Mutations at the interface of an antibody Fv with a Klebsiella transposase

The surface covered by the binder consisted mainly of strands and their connecting loops, with exposed hydrophobic side chains lying beside polar and acidic ones. The target was a transposase from Klebsiella, possibly a single domain of it, and the binder was an antibody Fv. All structures and changes in binding described here were computed, not measured.

Target sequence: MKHNDFKRLVMQEMANGAVRFKVVCIDKEISLCWTNAQGFLCNSILYTVKRSRMSQCERRRLQMYRLWLKNEIP

Starting design: VH: EVQLQQSGAELVRAGSSVKMSCKASGYSFRRYLMNWVKQRPGQGLEWIGYIFPAWDTTKYNEKFKGKTTLTVDKSSSTAYMQLRSLTSEDSAVYFCARTDNGNRANSFAYWGQGTTLTVSS VL: DIQMTQTTSSLSASLGDRVTISCRASQDIKNYLNWYQQKPDGTVSLLIYYADKLQSGVPSRFSGSGSGTDYSLTISNLEQEDIATYFCQQTNQVLLTFGGGTKLEIK

Here is the predicted structure of the unmutated complex.
């Protein structure tokens, strides 16, 4: 998922009442997770880690998603 | 190709415990909520709760909080429901069902075949 | 808590009939209303989601309607395979709740 698509998804779900956004690793899939207005836990894949260990590029990408959430979402 | 295969029928004594299983295939098990539903003979459907396999996070219908424990085994893509202190009121068919995530109506698009539990005195 | 009521517990109809099954919520559920079919063998499947959206693979003779607190499932041109019990479900908020079911039988 490109960074602009990620921002759009977060802003859209926030407008619909979603809360508790975070970026986590599920298996090798770096994922956005949130709770929707109805109380369901939801997730969407941002990108997949290619190898058993995250590359420096992949770690920087993860930090970018997390930083944006921290700065833009209460 | 999404399939939920539940364990076989159980006949157990009152006062004991039982643990039934729901084996999932054809999708990313960790990413979807797994629900459990109770149906007593000739009665409607009652939501027990769900578990999110990625985090082992549970939410229970308050009516079932002291009765049930929901768990998962991520390595085998299997969800479990344990019922304790069994009484005749626990005799029912139990279903597992997966919630669709995202923009869907949080509907249960995929159901297991059900597990019949009979509690004898 | 949101209570879901299906006042008709049993309904008899003839093949080819148009059948309507009603479901009422105790409060506005904002179209977060699903319909399920349980066949006589116990198999449960999703028919309609979000009040009026037809699930993939479900025949077009099934339709849903309603809003607010009042919802309906309609089966046009009833077929033998439609003999089942039909449940509504609200997903507007957790605690999820189902209607009591409406058993459909052939005359």
């Amino acid at each position: 998922m490109k960074h602009n698509d990620f921002k759009r998804l977060v802003m859209q779900e926030m407008a619909n009442g979603a809360v508790r956004f975070k970026v986590v690793c599920i298996d090798k899939e770096i994922s956005l997770c949130w709770t929707n207005a109805q109380g369901f836990l939801c997730n969407s894949i941002l990108y997949t880690v290619k190898r058993s260990r995250m590359s420096q590029c992949e770690r920087r990408r993860l930090q970018m998603y997390r930083l944006w959430l921290k700065n833009e979402i209460p | 190709e999404v399939q939920l295969q539940q364990s076989g029928a159980e006949l157990v004594r009152a006062g004991s415990s039982v643990k039934m299983s729901c084996k999932a295939s054809g999708y990313s098990f960790r990413r979807y909520l797994m629900n459990w539903v109770k149906q007593r003979p000739g009665q409607g459907l009652e939501w027990i709760g769900y578990i999110f396999p990625a985090w082992d996070t549970t939410k229970y219908n308050e009516k079932f909080k002291g009765k049930t424990t929901l768990t998962v085994d991520k390595s085998s893509s299997t969800a479990y429901m344990q019922l304790r202190s069994l009484t005749s009121e626990d005799s029912a068919v139990y279903f597992c069902a997966r919630t669709d995530n995202g923009n869907r109506a949080n509907s249960f698009a995929y159901w297991g075949q059900g597990t019949t539990l009979t509690v004898s005195s | 808590d949101i209570q879901m009521t299906q006042t008709t517990s049993s309904l008899s109809a003839s093949l080819g009939d148009r059948v309507t099954i009603s479901c009422r919520a105790s409060q506005d559920i904002k179209n977060y209303l699903n319909w399920y079919q349980q066949k006589p063998d116990g198999t449960v499947s999703l028919l309609i989601y979000y009040a009026d959206k037809l699930q993939s693979g479900v025949p077009s003779r099934f339709s849903g309607s309603g809003s607010g607190t009042d919802y309906s499932l309609t089966i046009s041109n009833l077929e033998q395979e439609d003999i089942a019990t039909y449940f509504c479900q609200q997903t507007n908020q957790v605690l999820l709740t189902f209607g009591g079911g409406t058993k459909l039988e052939i005359k």

Residues were numbered sequentially along each chain. Those labelled VH or VL belong to the binder, and all others to the target. Each candidate was made from, and compared with, the working design, meaning the best found up to that point.

When VH G102P and VL T91N were made, the binder was predicted to bind better. In CDR-H3, VH Gly102 had made no steady contact, whereas the proline formed a backbone hydrogen bond with Asn43, perhaps by restraining the loop. In CDR-L3, VL residue 91 left Phe40 and only grazed Gln38. VH Tyr50 and VH Ala105 gained contact with Phe40, while VH Thr99 lost it. Neither mutation could be credited alone, and both entered the working design.

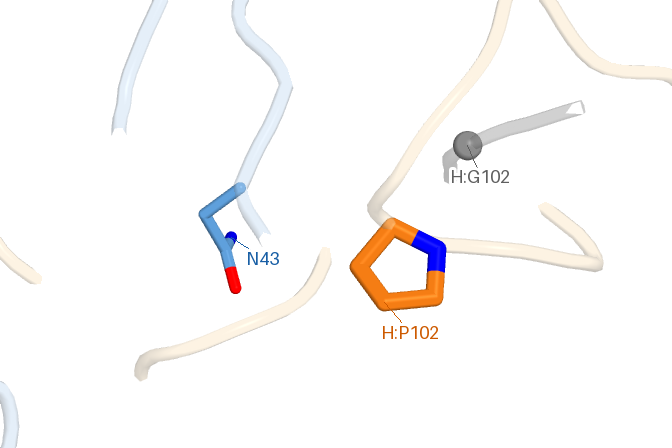
VH G102P beside target Asn43, with the designs superimposed, the old side chain gray, the new one orange and target residues blue. Each close-up shows one of several predicted models, with close polar atoms joined by dashes; the description keeps to bonds found in a majority of the models.

With VH Y50I and VH T57Y, both in CDR-H2, the predicted grip on the target loosened greatly. VH Tyr50 had hydrogen-bonded to the Gly39 backbone and rested against Phe40, and VH Thr57 had touched Leu41. The candidate could not be placed reliably, so its contacts were unknown, although an isoleucine side chain cannot supply that hydrogen bond. The pair was discarded.

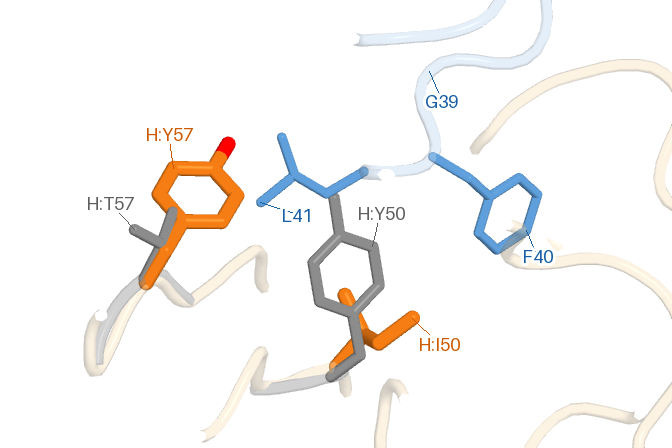
VH Y50I and VH T57Y near target Gly39, Phe40 and Leu41, with the designs superimposed.

Bearing VH W55L and VL V94L, the binder was expected to bind far more strongly. VH Trp55 in CDR-H2 had covered Lys22, Val24, Cys33 and Leu41, but the leucine merely brushed the first three. VL Leu94 in CDR-L3 kept the valine's contact with Gly39 while giving up Phe40 and a backbone hydrogen bond to Gln38. Although VH Arg30 gained packing against Asp27, and VH Phe52 against Asn43, the contacts did not explain so large an improvement. Both mutations were carried forward.

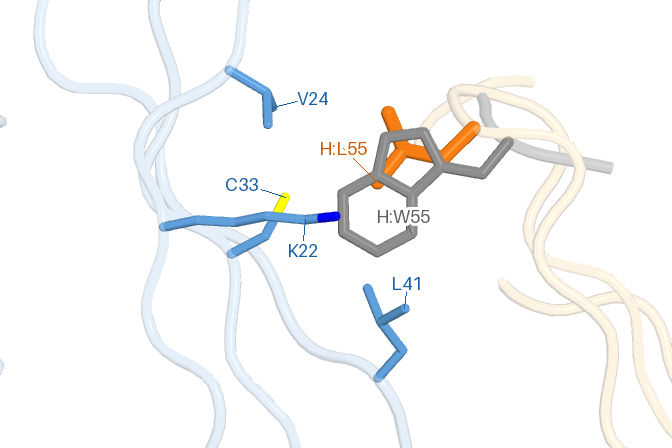
VH W55L with target Lys22, Val24, Cys33 and Leu41.

VH L33Q and VH A54T made predicted binding weaker. VH residue 33, in CDR-H1, shifted from Phe40 to Leu41, and VH Thr54 added Val24 to the alanine's contact with Ile26. Because VH Tyr50 also left Phe40, poorer burial of that aromatic ring may have outweighed the added packing. Neither mutation was kept.

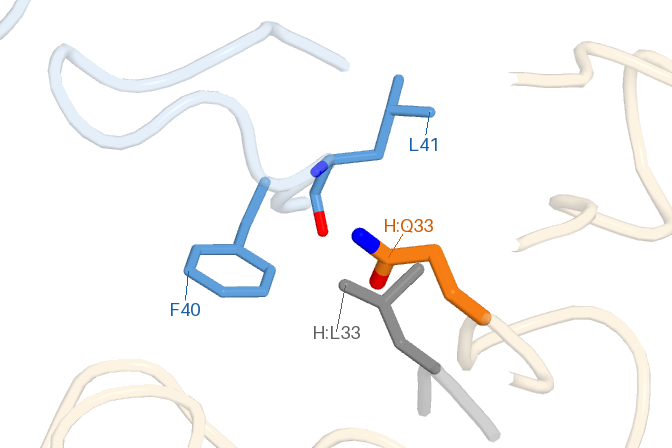
VH L33Q with target Phe40 and Leu41.

With VH R31N and VH T57W in place, the modelled binding was much poorer. VH Arg31 in CDR-H1 had formed a salt bridge with Glu29, hydrogen-bonded to Ser31 and Asn43, and lain against Ile45. The shorter, neutral asparagine retained only the backbone hydrogen bond to Asn43. VH Trp57 touched Leu41 as the threonine had, so the lost arginine network seemed the likelier cause. The candidate was dropped.

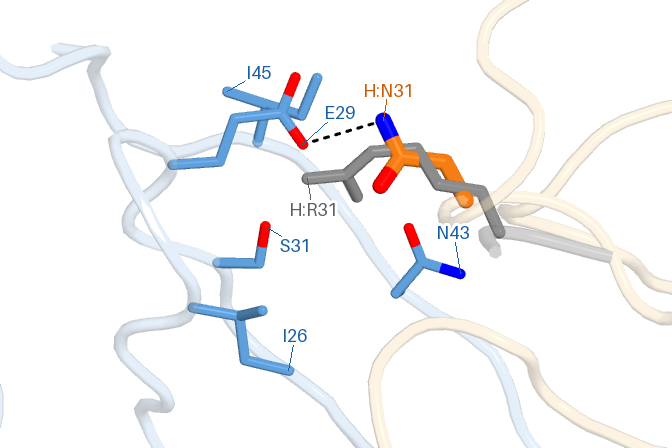
VH R31N with target Ile26, Glu29, Ser31, Asn43 and Ile45.

Once VH R30L and VH L33N were introduced into CDR-H1, the binder was predicted to bind better. VH Leu30 gave up the arginine's salt bridge with Asp27 but stayed against the hydrophobic Ile26. VH Asn33 exchanged packing on Phe40 for packing on Leu41 and a hydrogen bond to its backbone. The earlier glutamine had not made this bond, suggesting that the shorter amide was better placed. VH Arg31 also reached Ile26, and VH Phe52 and VH Leu55 closed on Cys33. This candidate became the working design.

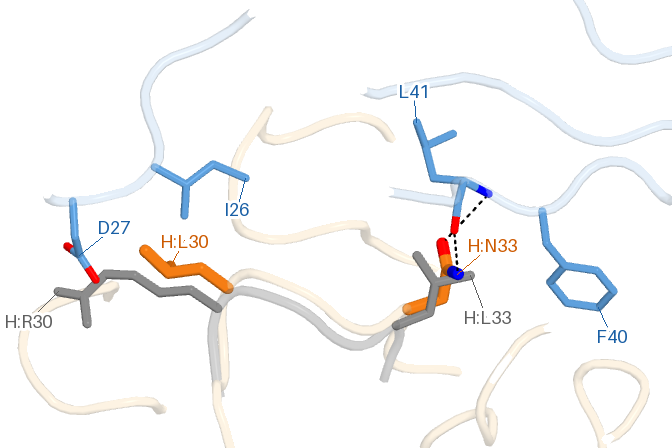
VH R30L and VH L33N with target Ile26, Asp27, Phe40 and Leu41.

The computed grip of the VH Y50V and VH F52M candidate loosened sharply. VH Val50 lost the tyrosine's hydrogen bond to Gly39 and its contact with Phe40, and scarcely reached Leu41. VH Met52 preserved the phenylalanine's contacts with Cys33 and Leu41, trading Asn43 for Cys42. The greater loss of contact thus lay at VH position 50, which probably needed the tyrosine's ring and hydroxyl. Both mutations were rejected.

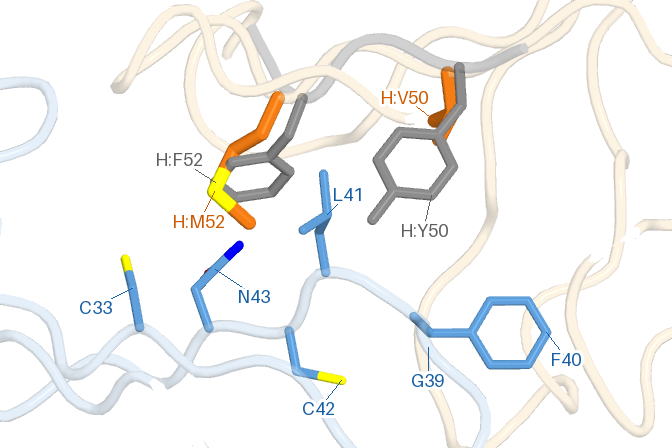
VH Y50V and VH F52M with target Cys33, Gly39, Phe40, Leu41, Cys42 and Asn43.

Carrying VH L55Y and VH N106K, the binder was expected to bind less strongly. VH Tyr55 kept Val24 but lost Cys33, as though an aromatic ring fitted less well than leucine. In CDR-H3, VH Asn106 had hydrogen-bonded to Asn36 and touched Phe40, whereas the flexible lysine found no stable partner. A new backbone hydrogen bond from VH Arg104 to Asn36 apparently did not compensate, and the working design stood.

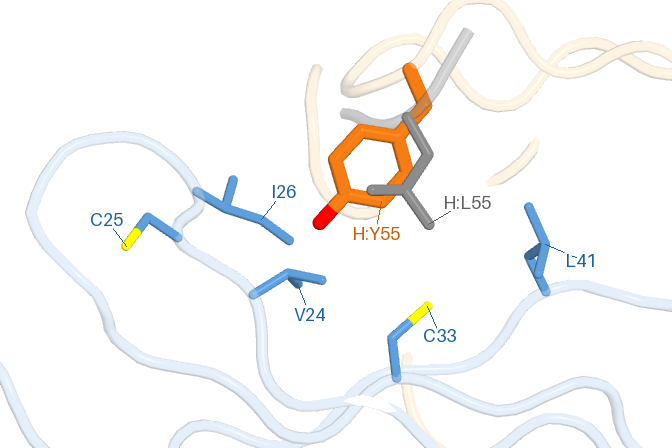
VH L55Y with target Val24, Cys25, Ile26, Cys33 and Leu41.

VH N35E and VL Y32W weakened the modelled binding. VH residue 35 only skimmed Phe40 before and after, so the glutamate added charge near a hydrophobic ring without finding a partner on the target. In CDR-L1, VL Tyr32 had rested on Gln38, which the larger tryptophan hardly met. VH Arg31 also lost packing against Glu29 and Asn43. The pair was set aside.

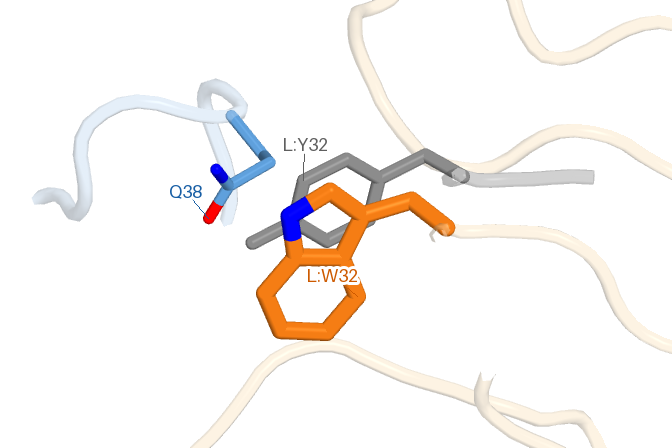
VL Y32W with target Gln38.

With VH L30D and VH N35Y present, binding was predicted to be far worse. VH Asp30 largely withdrew from Ile26 and brought a negative charge near Asp27, where repulsion was plausible. Both the arginine and the leucine had offered a longer nonpolar surface there. VH Tyr35 reached Phe40 more fully than the asparagine, but VH Thr99 lost its contact with that ring. Neither mutation was retained.

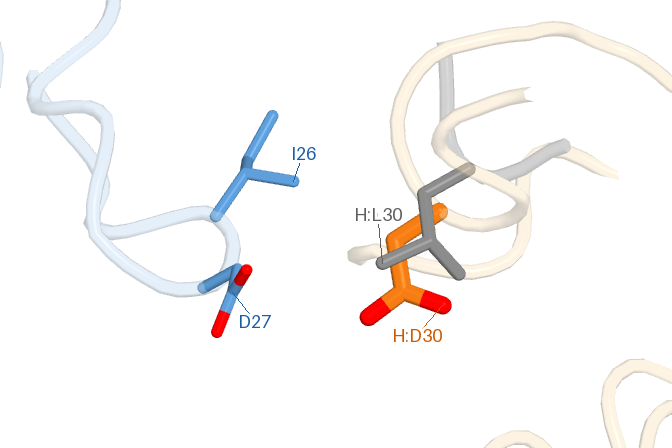
VH L30D with target Ile26 and Asp27.

When VL N91F and VL L94S were made in CDR-L3, the binder was expected to bind worse. VL Asn91, which by then lay against Phe40, gave way to a phenylalanine that only grazed Gln38, perhaps being too bulky for the same space. VL Ser94 restored the backbone hydrogen bond to Gln38 but lost the leucine's packing on Gly39. The working design was unchanged.

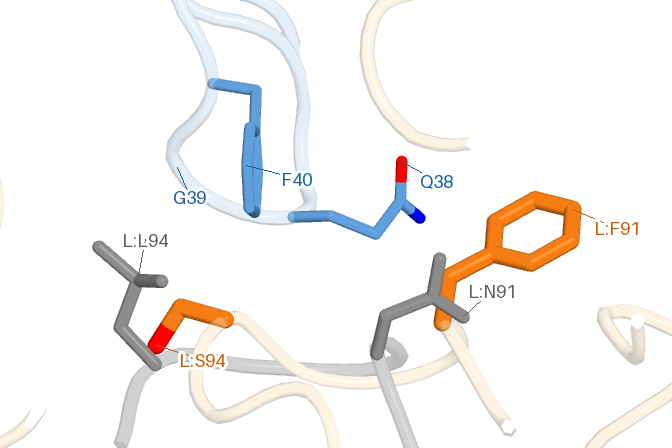
VL N91F and VL L94S with target Gln38, Gly39 and Phe40.

The predicted grip slackened with VL Y32N and VL N92Y. The small VL Asn32 lost the tyrosine's contact with Gln38. VL residue 92, previously just within reach of Ala37 and Gln38, still only brushed Gln38 as a tyrosine. An aromatic ring in CDR-L3 therefore seemed no substitute for the one removed from CDR-L1, and the candidate was discarded.

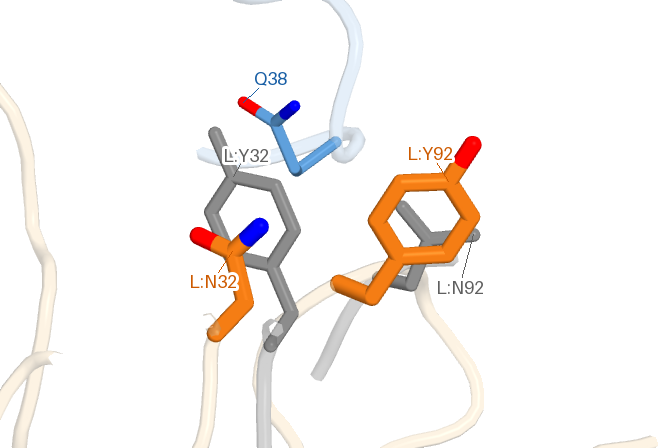
VL Y32N and VL N92Y with target Gln38.

Bearing VH Y50R and VL Y32L, the binder bound less strongly in the model. VH Arg50, despite its length and hydrogen-bond donors, barely approached Gly39 and Leu41 and reproduced neither the tyrosine's hydrogen bond nor its contact with Phe40. VL Leu32 maintained the packing on Gln38, which pointed to the VH mutation as the more probable cause. The pair was not adopted.

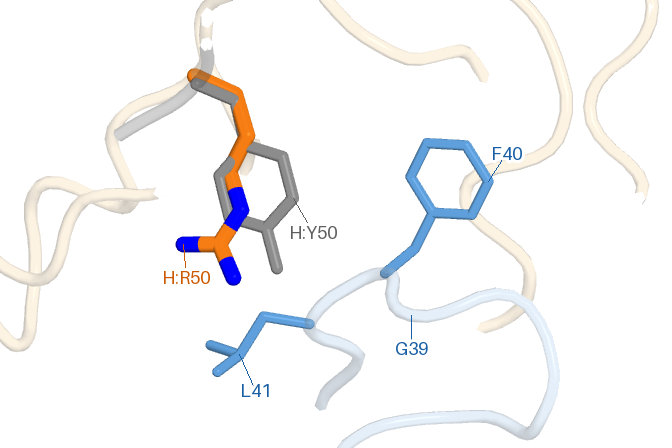
VH Y50R with target Gly39, Phe40 and Leu41.

VH R31Y and VL L94I made predicted binding much weaker. VH Tyr31 still lay against Glu29 and Asn43 and kept the backbone hydrogen bond, but the salt bridge, the side-chain hydrogen bonds and the contacts with Ile26 and Ile45 disappeared. VL Ile94 kept Gly39 and added Phe40 and a backbone hydrogen bond to Gln38. Bulk at VH position 31 apparently could not replace the arginine's charge and donors, and the candidate was rejected.

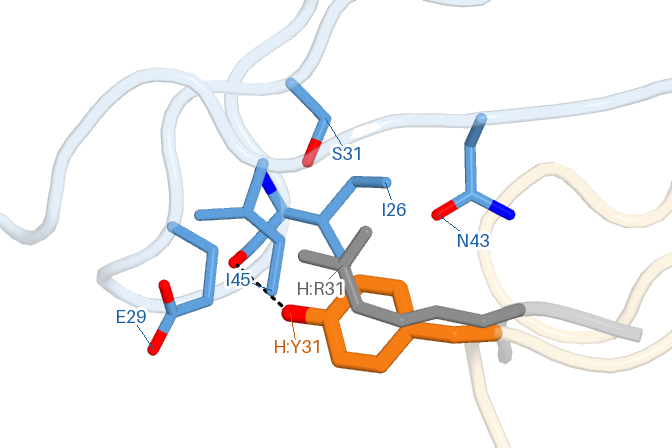
VH R31Y with target Ile26, Glu29, Ser31, Asn43 and Ile45.

With VH R31S and VL L94D in place, the binder was expected to bind far less well. No dependable model of the complex emerged, leaving the new contacts unknown. Serine was presumably too short to sustain the arginine's network around Glu29, and aspartate put a charge where leucine had covered Gly39. Neither mutation was carried forward.

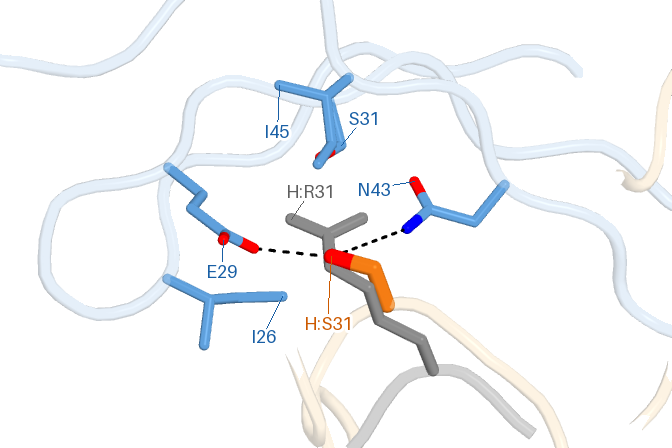
VH R31S with target Ile26, Glu29, Ser31, Asn43 and Ile45.

The best design overall combined VH R30L, L33N, W55L and G102P with VL T91N and V94L. Its interface was modelled with confidence, and it was predicted to bind far better than the starting design.

Final design: VH: EVQLQQSGAELVRAGSSVKMSCKASGYSFLRYNMNWVKQRPGQGLEWIGYIFPALDTTKYNEKFKGKTTLTVDKSSSTAYMQLRSLTSEDSAVYFCARTDNPNRANSFAYWGQGTTLTVSS VL: DIQMTQTTSSLSASLGDRVTISCRASQDIKNYLNWYQQKPDGTVSLLIYYADKLQSGVPSRFSGSGSGTDYSLTISNLEQEDIATYFCQQNNQLLLTFGGGTKLEIK

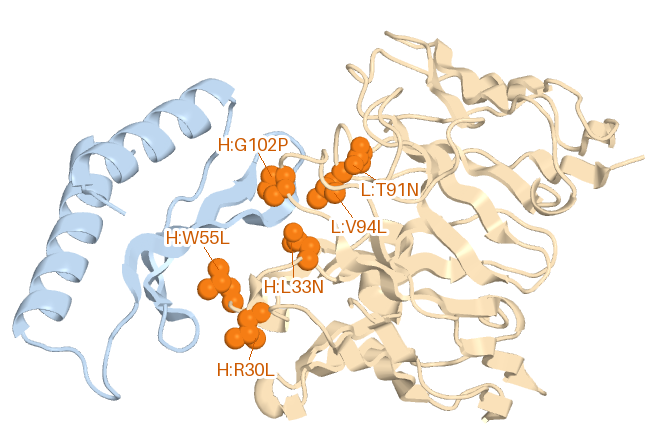
The whole final complex, with the target pale blue, the binder pale orange and side chains that differ from the start shown as orange spheres.

Since mutations were always paired, preferences at single positions remained inferences. The predictions most consistently favored arginine at VH 31, engaging Glu29, Ser31 and Asn43, and tyrosine at VH 50, bonding to the Gly39 backbone while covering Phe40 and Leu41. Phe40 was further enclosed by VH Thr99, VH Asn106, VL Asn91 and VL Leu96. The favored designs placed leucines at VH 30 against Ile26, at VH 55 against Val24 and Cys33, and at VL 94 against Gly39, with VH Phe52 over Cys33 and Leu41, VH Pro102 beside Cys42 and VL Tyr32 on Gln38. Short amides at VH 33 and VH 106 suited hydrogen bonding to the Leu41 backbone and to Asn36, respectively. The predictions argued against replacing VH Arg31 or VH Tyr50, placing acidic residues near Asp27 or the Gly39 and Phe40 patch, and putting bulky aromatics at VH 55, VH 57 or VL 91.